The target is a DUF3263 domain-containing protein from Actinomycetota, possibly a single domain of it, and the binder is an antibody Fv.

Target sequence: MTDLDTVPLTDRDRAILDFERSWWTRGGVKETAIGEELELSASRYYALLAEIMDMPAAMDHDPLLVRRLRRLRDARRRSRAAGAEAARDADAGGRP

Starting design: VH: QVQLQQSGAEVMKPGASVKISCKGTGYIFTDSFMEWVKQRPGHGLERIGEINPENGVPNYNEKFRGKATFTADKSSKTAYMQLSSLTSEDSAVYYCARVPVGGISMDYWGQGTSVTVSS VL: DVLMTQTPLSLPVSLGDQASISCRSSQSLQYRRGINFLEWYLQKPGQSPKLLIYKASTRASGVPDRFSGSGSGTDFTLKISRVEAEDLGVYYCFQSLKLPGTFGGGTKLEIK

A model of the two together, with the target as the first chain:
């Protein structure tokens, strides 16, 4: 097993995952709730979430959430790559 | 190629307000937060806060709450910072910078906007 | 607020020298094993800051391998193995773990 496979979640890691799973049940604005409940800016929250979602311990904690997050990230990466390639192909075609 | 283009220098009187713009091109505007940073001569750099241009929700360093107001216009790919009740302490160069959603760093910066507050 | 202390304030060098810049934080920037939310930026004369290093040791895209970052917890170092004229300017460390994100005071790299 790698060192990553044995790294436990922190209490903050679990709080972030649990917030991501259930935030839609709240009224109001997600970024405001992030600040109030987690004491994070929205940009920091998503940066930490990105780190956490690749941890094996995160998969053990909430497998359905983590699989969904990874699928959404991968789909966004494919969409951006396809868009960039299409733009270059159009430019290479040499017409306005 | 990512570019952040800021509005030009401003010379203002005390008590006035100023609005600085930052237009983001070469990326999907709503895929990144827009950060704002202040640089006073001799005082280094201070992060003012950020805005999510997708939903227009800002987050401020508490020191700048009430001084700075962030807005964003998705259709023009432009973020704005308004500074109110200007004093000489607001004289600085102000930068916008983006942080991609899920990213951790201000990877591209605008060229800066100089604001000078004088009698 | 997390206080970021850079030393030295000014670092005169000859071209081709190795340069070393220190950044110390008042609180640990280690989020988890191997993850430190510490960044380095370079502001060349008359320009905006540019990202050099993030997560303490990862070079940003397009940054030459003569730049290296190291350290963890509260003590961090930026090294430039062979200073070139384009490396001159002010270097800032920045922490993004605790609100508000805070910069160090800067280190000016300049010619002797």
């Amino acid at each position: 097993m790698t060192d990553l496979d044995t790294v436990p979640l922190t209490d903050r890691d679990r709080a972030i995952l649990d917030f991501e799973r259930s935030w839609w049940t709240r009224g109001g604005v997600k970024e405001t709730a992030i600040g109030e409940e987690l004491e994070l800016s929205a940009s920091r929250y998503y940066a930490l979430l990105a780190e956490i979602m690749d941890m094996p311990a995160a998969m053990d904690h909430d497998p359905l959430l983590v699989r969904r997050l990874r699928r959404l990230r991968d789909a966004r990466r494919r969409s951006r790559a396809a868009g960039a390639e299409a733009a270059r192909d159009a430019d290479a075609g040499g017409r306005p | 190629q990512v570019q952040l283009q800021q509005s030009g220098a401003e010379v203002m009187k005390p008590g006035a307000s100023v609005k600085i713009s930052c237009k983001g091109t070469g990326y999907i505007f709503t895929d990144s937060f827009m950060e704002w940073v202040k640089q006073r001569p001799g005082h280094g750099l201070e992060r003012i806060g950020e805005i999510n241009p997708e939903n227009g929700v800002p987050n401020y360093n508490e020191k700048f709450r009430g001084k700075a107001t962030f807005t964003a216009d998705k259709s023009s790919k432009t973020a704005y910072m308004q500074l109110s009740s200007l004093t000489s302490e607001d004289s600085a160069v102000y930068y916008c910078a983006r942080v991609p959603v899920g990213g951790i760093s201000m990877d591209y910066w605008g060229q800066g906007t100089s604001v000078t507050v004088s009698s | 607020d997390v206080l970021m202390t850079q030393t030295p304030l000014s670092l005169p060098v000859s071209l081709g020298d190795q340069a070393s810049i220190s950044c110390r934080s008042s609180q640990s920037l280690q989020y988890r094993r191997g993850i430190n939310f510490l960044e380095w930026y370079l502001q060349k004369p008359g320009q905006s800051p540019k990202l050099l290093i993030y997560k303490a040791s990862t070079r940003a895209s397009g940054v030459p391998d003569r730049f290296s970052g190291s350290g963890s917890g509260t003590d961090f170092t930026l090294k430039i193995s062979r200073v070139e004229a384009e490396d001159l300017g002010v270097y800032y460390c920045f922490q993004s773990l605790k609100l508000p994100g805070t910069f160090g005071g800067g280190t000016k790299l300049e010619i002797k």

The site is mostly helical and includes the stretch from target Glu39 to Glu51, where small and hydrophobic side chains lie among charged ones. Numbering is sequential along each chain rather than by an antibody scheme. Binder residues are labelled heavy or light, and all others belong to the target. Every structure and binding effect here is computed, not measured. Each candidate is built on the baseline, the best design so far, and compared with it.

Predicted binding after heavy Phe33Tyr + heavy Asn52Tyr is worse than that of the starting baseline. Heavy Phe33 in CDR-H1 rests against target Ala42, Ser43 and Tyr46, and heavy Asn52 in CDR-H2 hydrogen-bonds to Glu31. The candidate cannot be placed reliably on the target, so its contacts are unknown and neither swap can be singled out.

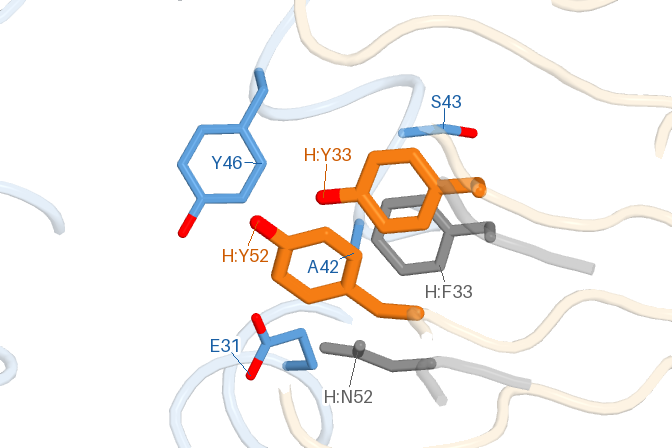
Heavy Phe33Tyr + heavy Asn52Tyr with target Glu31, Ala42, Ser43 and Tyr46; close-ups show old side chains in gray, new ones in orange and target residues in blue. Each close-up shows one of several predicted models, with close polar atoms joined by dashes; only those that persist from model to model count as bonds in the text.

Heavy Gly103Leu + light Tyr31Arg gives predicted parity, and the baseline stays. Light Tyr31 in CDR-L1 lies against target Arg12, Asp13 and Leu48 and hydrogen-bonds to Asp13. Arginine keeps the Leu48 contact and forms salt bridges with Asp13 and Glu51, perhaps offsetting the lost ring packing. Heavy 103 in CDR-H3 only grazes Ser43 and Ala47 with either residue.

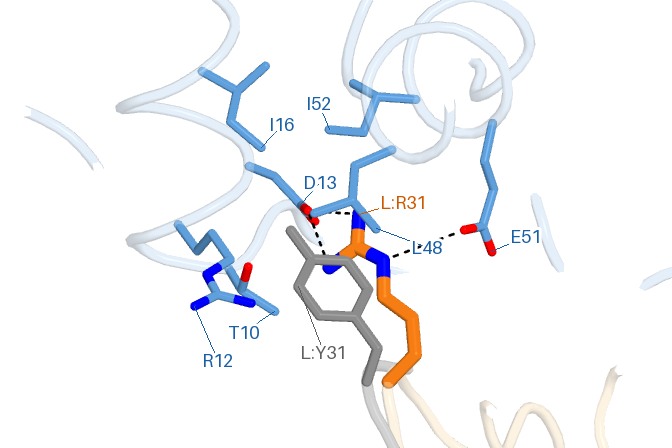
Light Tyr31Arg with target Arg12, Asp13, Leu48, Glu51 and nearby residues.

Light Ser96Gly + light Leu99Tyr, both in CDR-L3, produces essentially unaltered binding in the model and is not kept. Glycine retains the backbone hydrogen bond to target Arg44 but loses the side-chain one, while light Glu39 gains a salt bridge to that arginine. Light 99 shifts its packing from Leu40 and Ser41 to target Glu39 and Ser41. These exchanges appear to balance.

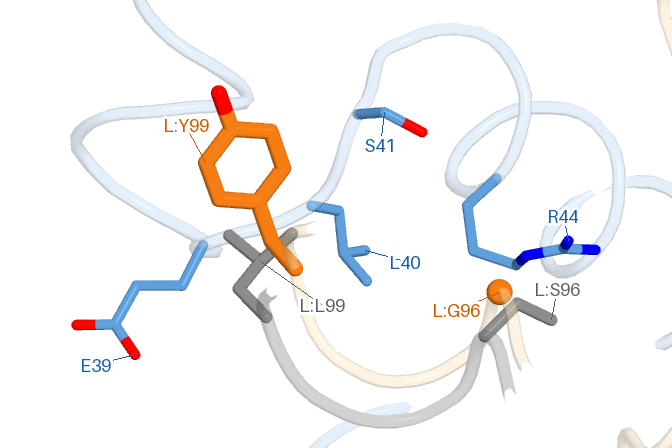
Light Ser96Gly + light Leu99Tyr with target Glu39, Leu40, Ser41 and Arg44.

The computed call for light Arg32Ser + light Phe37Gln is a loss. In CDR-L1, light Arg32 pairs with target Asp13 and touches Val7 and Met55, while light Phe37 covers Leu48. The candidate's placement is uncertain, but removing both a complementary charge and a hydrophobic contact is a plausible cause.

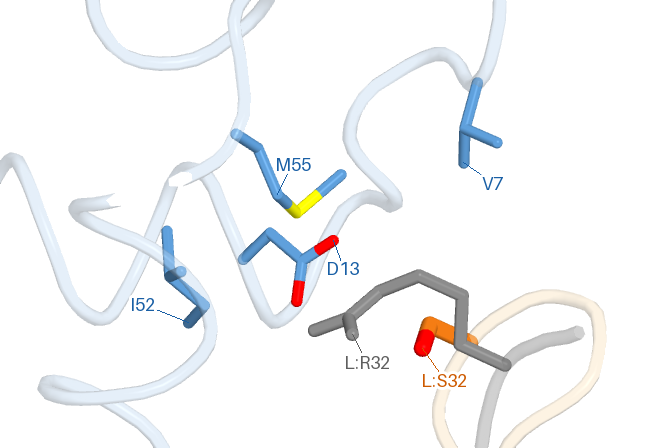
Light Arg32Ser with target Val7, Asp13, Ile52 and Met55.

With heavy Gly102Arg + light Leu97Arg, predicted affinity falls sharply. Heavy Gly102 in CDR-H3 skims target Tyr46, Ala47 and Ala50, and light Leu97 in CDR-L3 skims Arg12. No dependable complex emerges. One arginine may lack room where glycine sat, and the other may be repelled by Arg12.

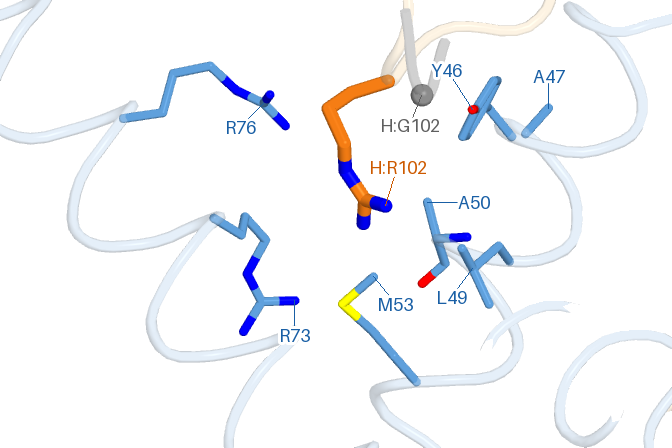
Heavy Gly102Arg laid onto the earlier design's pose, with target Tyr46, Ala47, Ala50 and nearby residues.

Modelled binding after heavy Phe33Tyr + heavy Ile104Thr + light Phe37Tyr is far worse than the baseline's. Each swap adds a hydroxyl to a nonpolar contact: heavy 33 against target Ala42, Ser43 and Tyr46, heavy 104 in CDR-H3 against Ala47, and light 37 against Leu48. Burying those groups could be costly, although the binding mode is too uncertain to confirm this.

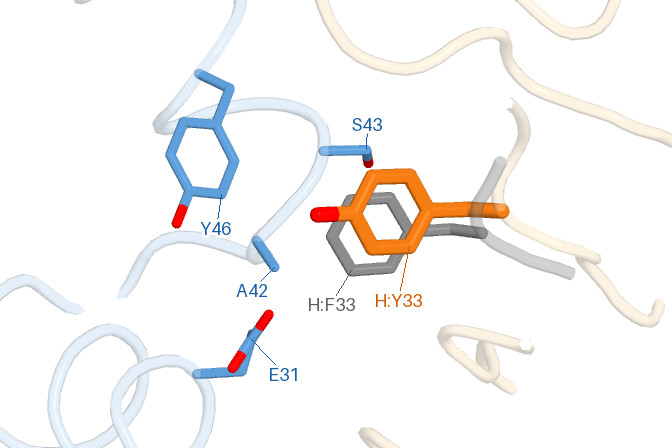
Heavy Phe33Tyr with target Glu31, Ala42, Ser43 and Tyr46.

Light Tyr31Asp + light Arg32Ser + light Phe37Trp gives a predicted affinity loss, with no reliable placement. The swaps remove both CDR-L1 partners of target Asp13, put an acid in place of one, and enlarge the ring facing Leu48. Charge repulsion and crowding may both contribute.

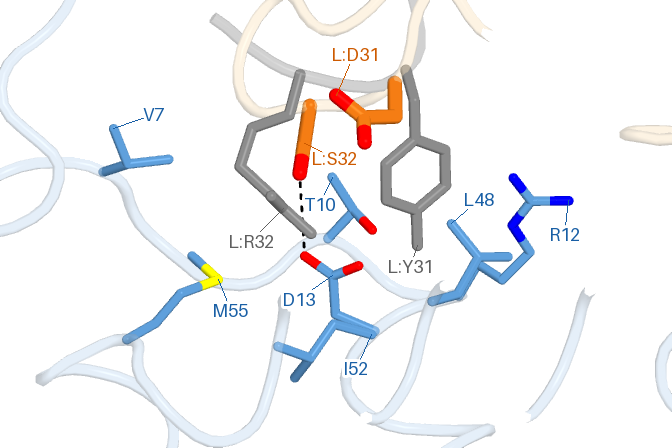
Light Tyr31Asp + light Arg32Ser with target Arg12, Asp13, Leu48, Met55 and nearby residues.

Heavy Ile104Leu + light Gly101Glu produces tighter predicted binding and becomes the baseline. Leucine preserves the packing on target Ala47 and adds a backbone hydrogen bond to Arg44. Light 101 in CDR-L3, previously without a stable contact, now hydrogen-bonds to Ser41. Either new bond could underlie the gain.

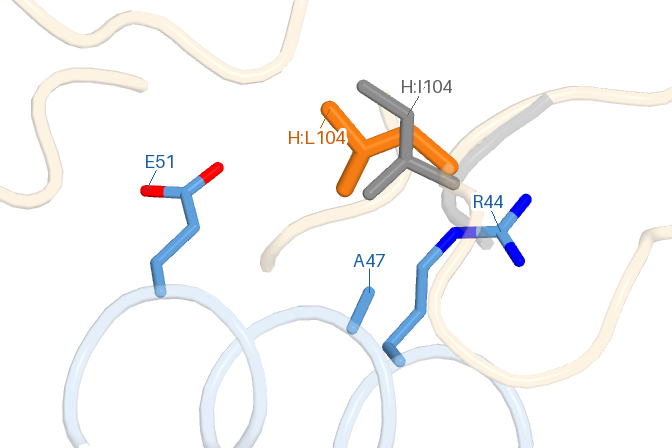
Heavy Ile104Leu with target Arg44, Ala47 and Glu51.

The computed call for heavy Asp31Leu + heavy Gly103Pro is a large loss. In the current baseline, heavy Asp31 in CDR-H1 forms salt bridges with target Arg76 and Arg80, which leucine cannot do. Proline may also distort CDR-H3 beside Ser43 and Ala47. The candidate has no trustworthy bound structure to separate these effects.

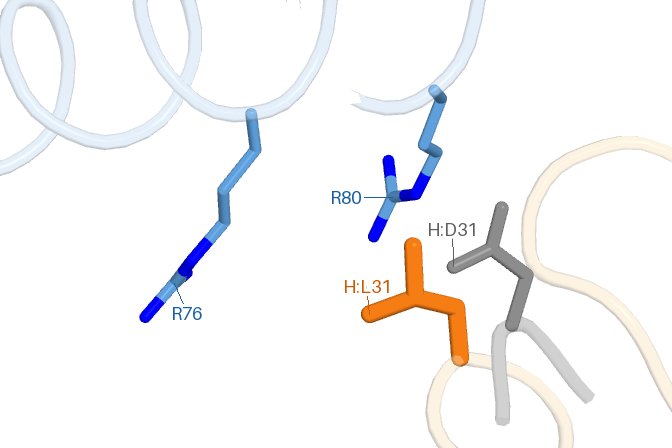
Heavy Asp31Leu with target Arg76 and Arg80.

With heavy Phe33Tyr + heavy Gly103Ala + light Glu101Val, predicted affinity falls steeply. The tyrosine hydrogen-bonds to target Glu31 but leaves Tyr46, and heavy Asn55 loses its own bond to Glu31. Valine forfeits the Ser41 hydrogen bond, while alanine remains marginal to the interface. The heavy Asp31 bridge to Arg76 and a light Tyr31 bond to the Asp13 backbone also disappear, suggesting a widespread disturbance.

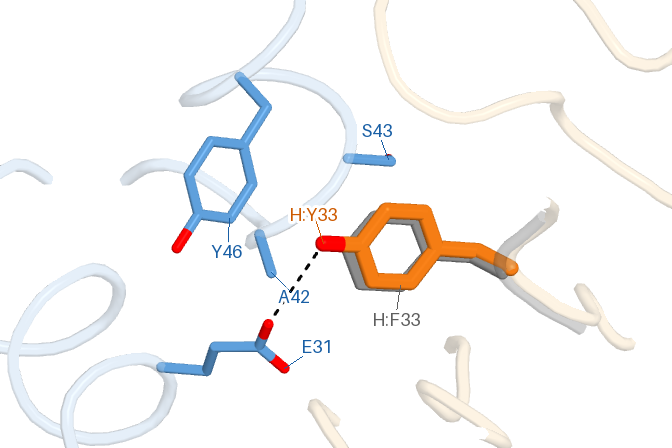
Heavy Phe33Tyr with target Glu31, Ala42, Ser43 and Tyr46.

Predicted binding after light Arg32Glu + light Phe37Trp is far worse than the baseline's. The salt bridge from light 32 to target Asp13 becomes a close approach of two negative charges, a likely penalty even though light Arg33 takes over contacts with Asp13 and Met55. Tryptophan reaches Arg44 as well as Leu48, but heavy Leu104 loses its packing on Ala47, and light Tyr31 its packing on Asp13.

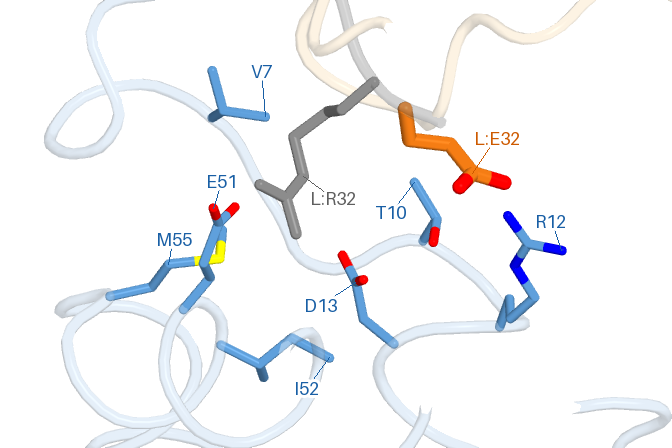
Light Arg32Glu with target Thr10, Asp13, Met55 and nearby residues.

Heavy Phe33Met + heavy Leu104Tyr gives predicted parity and is not carried forward. Methionine keeps only target Ser43 of the ring's three partners, and heavy Val99 now touches Ser43 too. Tyrosine retains the Arg44 and Ala47 contacts and adds a hydrogen bond to Glu51, which may compensate for the reduced packing.

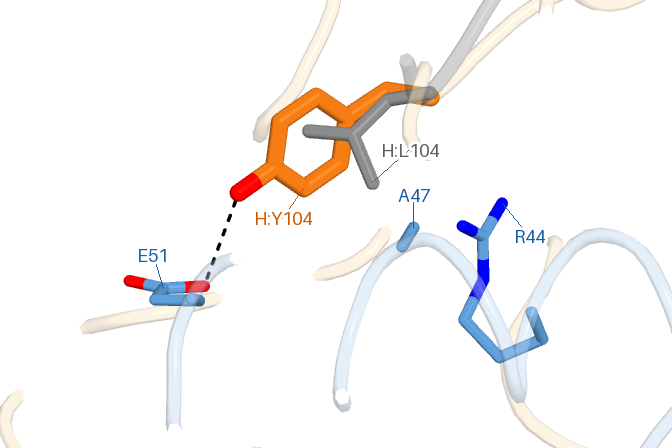
Heavy Leu104Tyr with target Arg44, Ala47 and Glu51.

Heavy Ile28Ser + heavy Gly103Thr + light Arg32Phe produces much weaker modelled binding. Heavy 28 in CDR-H1 gives up its packing on target Arg80 and Gly83, and heavy 103 still makes only slight contact. Phenylalanine lies against Glu51, Ile52 and Met55 but cannot pair with Asp13, which also loses packing from light Tyr31. The added nonpolar contact apparently does not cover these losses.

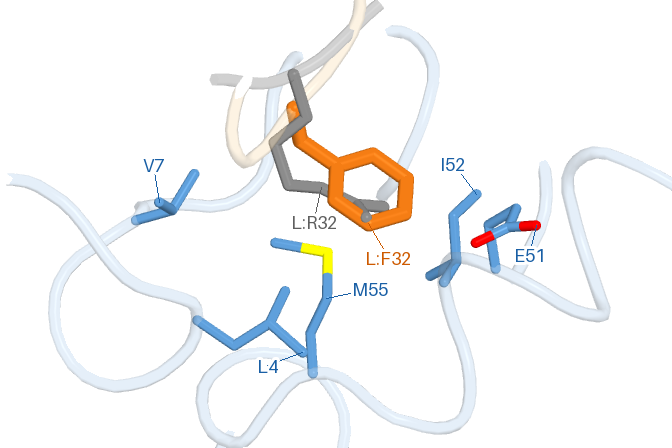
Light Arg32Phe with target Glu51, Ile52, Met55 and nearby residues, the old binder laid onto the new pose.

The computed call for heavy Gly103Ser + light Phe37Leu is a gain, and this candidate becomes the baseline. Direct contacts do not explain it: serine grazes target Ser43 and Ala47 as glycine did, and leucine still covers Leu48. The smaller side chain at light 37 may let the surfaces settle, since heavy Val99 now meets Ser43 and light Glu101 meets Arg44. However, heavy framework Arg47 also approaches the like-charged Arg44, and light Tyr31 loses its bond to the Asp13 backbone.

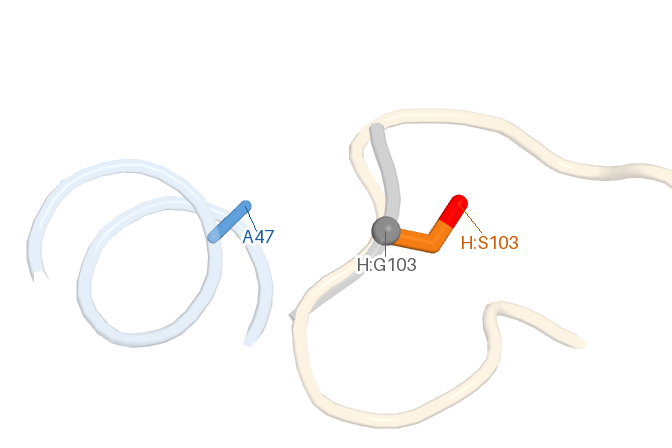
Heavy Gly103Ser with target Ala47.

With heavy Phe33Arg + light Leu99Ile, predicted affinity falls. Arginine keeps the ring's packing partners and forms a salt bridge with target Glu31. Isoleucine adds contact with Gly35 and a backbone hydrogen bond to target Glu39. Meanwhile, heavy Asn55 loses its bond to Glu31, and light Glu101 its packing on Arg44. The contacts do not clearly explain the decline, though a partly buried charge at heavy 33 may be costly.

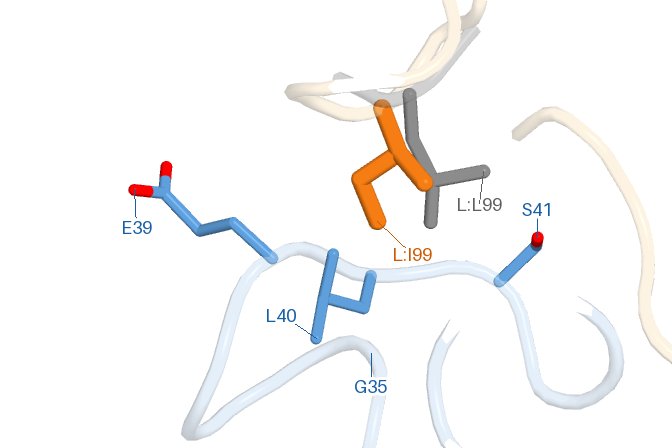
Light Leu99Ile with target Gly35, Glu39, Leu40 and Ser41.

Predicted binding after heavy Asn52Phe + heavy Pro53Leu + light Ile35Leu is better than the baseline's, and all three swaps are kept. Heavy 52 trades its hydrogen bond to target Glu31 for ring packing on Glu31 and Tyr46. Neighboring heavy 53 has no lasting contact before or after, and light 35 in CDR-L1 stays peripheral near Glu51. Heavy Val101 gains a backbone hydrogen bond to Arg80, while heavy Val99 leaves Ser43. The new ring is a plausible contributor but is not tested alone, and the earlier candidate with tyrosine here, alongside heavy Phe33Tyr, fares worse in the model.

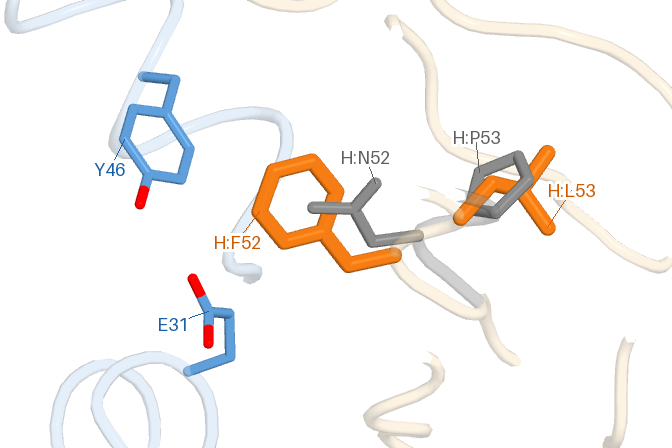
Heavy Asn52Phe + heavy Pro53Leu with target Glu31 and Tyr46.

Heavy Glu50Asp + light Tyr31His gives a predicted affinity loss. Heavy Glu50 in CDR-H2 hydrogen-bonds to the backbone of target Ala42 and Ser43 and to the Ser43 side chain, and aspartate appears too short to do so. Histidine keeps the Asp13 hydrogen bond but loses packing on Asp13 and Ile16. New CDR-L3 bonds to Arg12 and Arg44 seem insufficient to compensate.

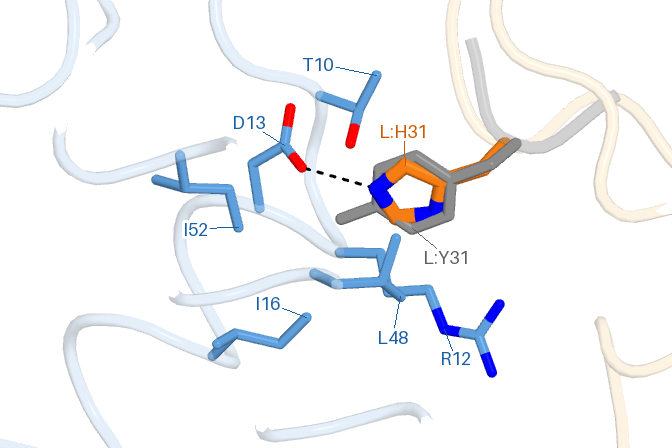
Light Tyr31His with target Arg12, Asp13, Ile16, Leu48 and nearby residues.

The best design overall carries heavy Asn52Phe + Pro53Leu + Gly103Ser + Ile104Leu and light Ile35Leu + Phe37Leu + Gly101Glu. It is predicted to bind far better than the start, with a confidently modelled interface.

Final design: VH: QVQLQQSGAEVMKPGASVKISCKGTGYIFTDSFMEWVKQRPGHGLERIGEIFLENGVPNYNEKFRGKATFTADKSSKTAYMQLSSLTSEDSAVYYCARVPVGSLSMDYWGQGTSVTVSS VL: DVLMTQTPLSLPVSLGDQASISCRSSQSLQYRRGLNLLEWYLQKPGQSPKLLIYKASTRASGVPDRFSGSGSGTDFTLKISRVEAEDLGVYYCFQSLKLPETFGGGTKLEIK

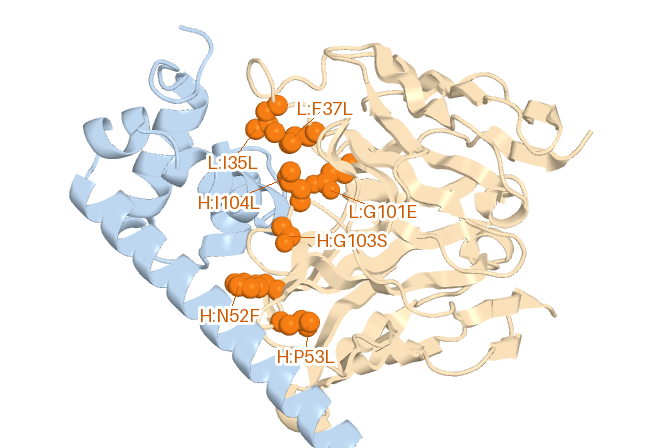
The final complex, with the target pale blue, the binder pale orange and side chains that differ from the start as orange spheres.

The predictions favor a binder that matches this target's charges around a closely packed center, although every swap is tested in combination. Target Arg44 is met by three acids, heavy Glu35, light Glu39 and light Glu101, and by the backbone of heavy Leu104. Arg76 and Arg80 pair with heavy Asp31, Glu51 with light Lys55, and Asp13 with light Arg32, supported by tyrosine or possibly arginine at light 31. Heavy 50 appears to need glutamate's length to reach Ala42 and Ser43. For packing, the models favor phenylalanines at heavy 33 and 52 against Tyr46, and leucines at heavy 104, light 37 and light 99 against Ala47, Leu48 and Leu40, respectively. Heavy 103 carries serine in the best design, but its contacts suggest no simple size rule.

The choices to avoid, all found only in candidates with predicted losses, are replacement of light Arg32 or heavy Asp31, acids facing Asp13, tyrosine or arginine at heavy 33, larger or polar side chains at light 37, and arginines at heavy 102 and light 97.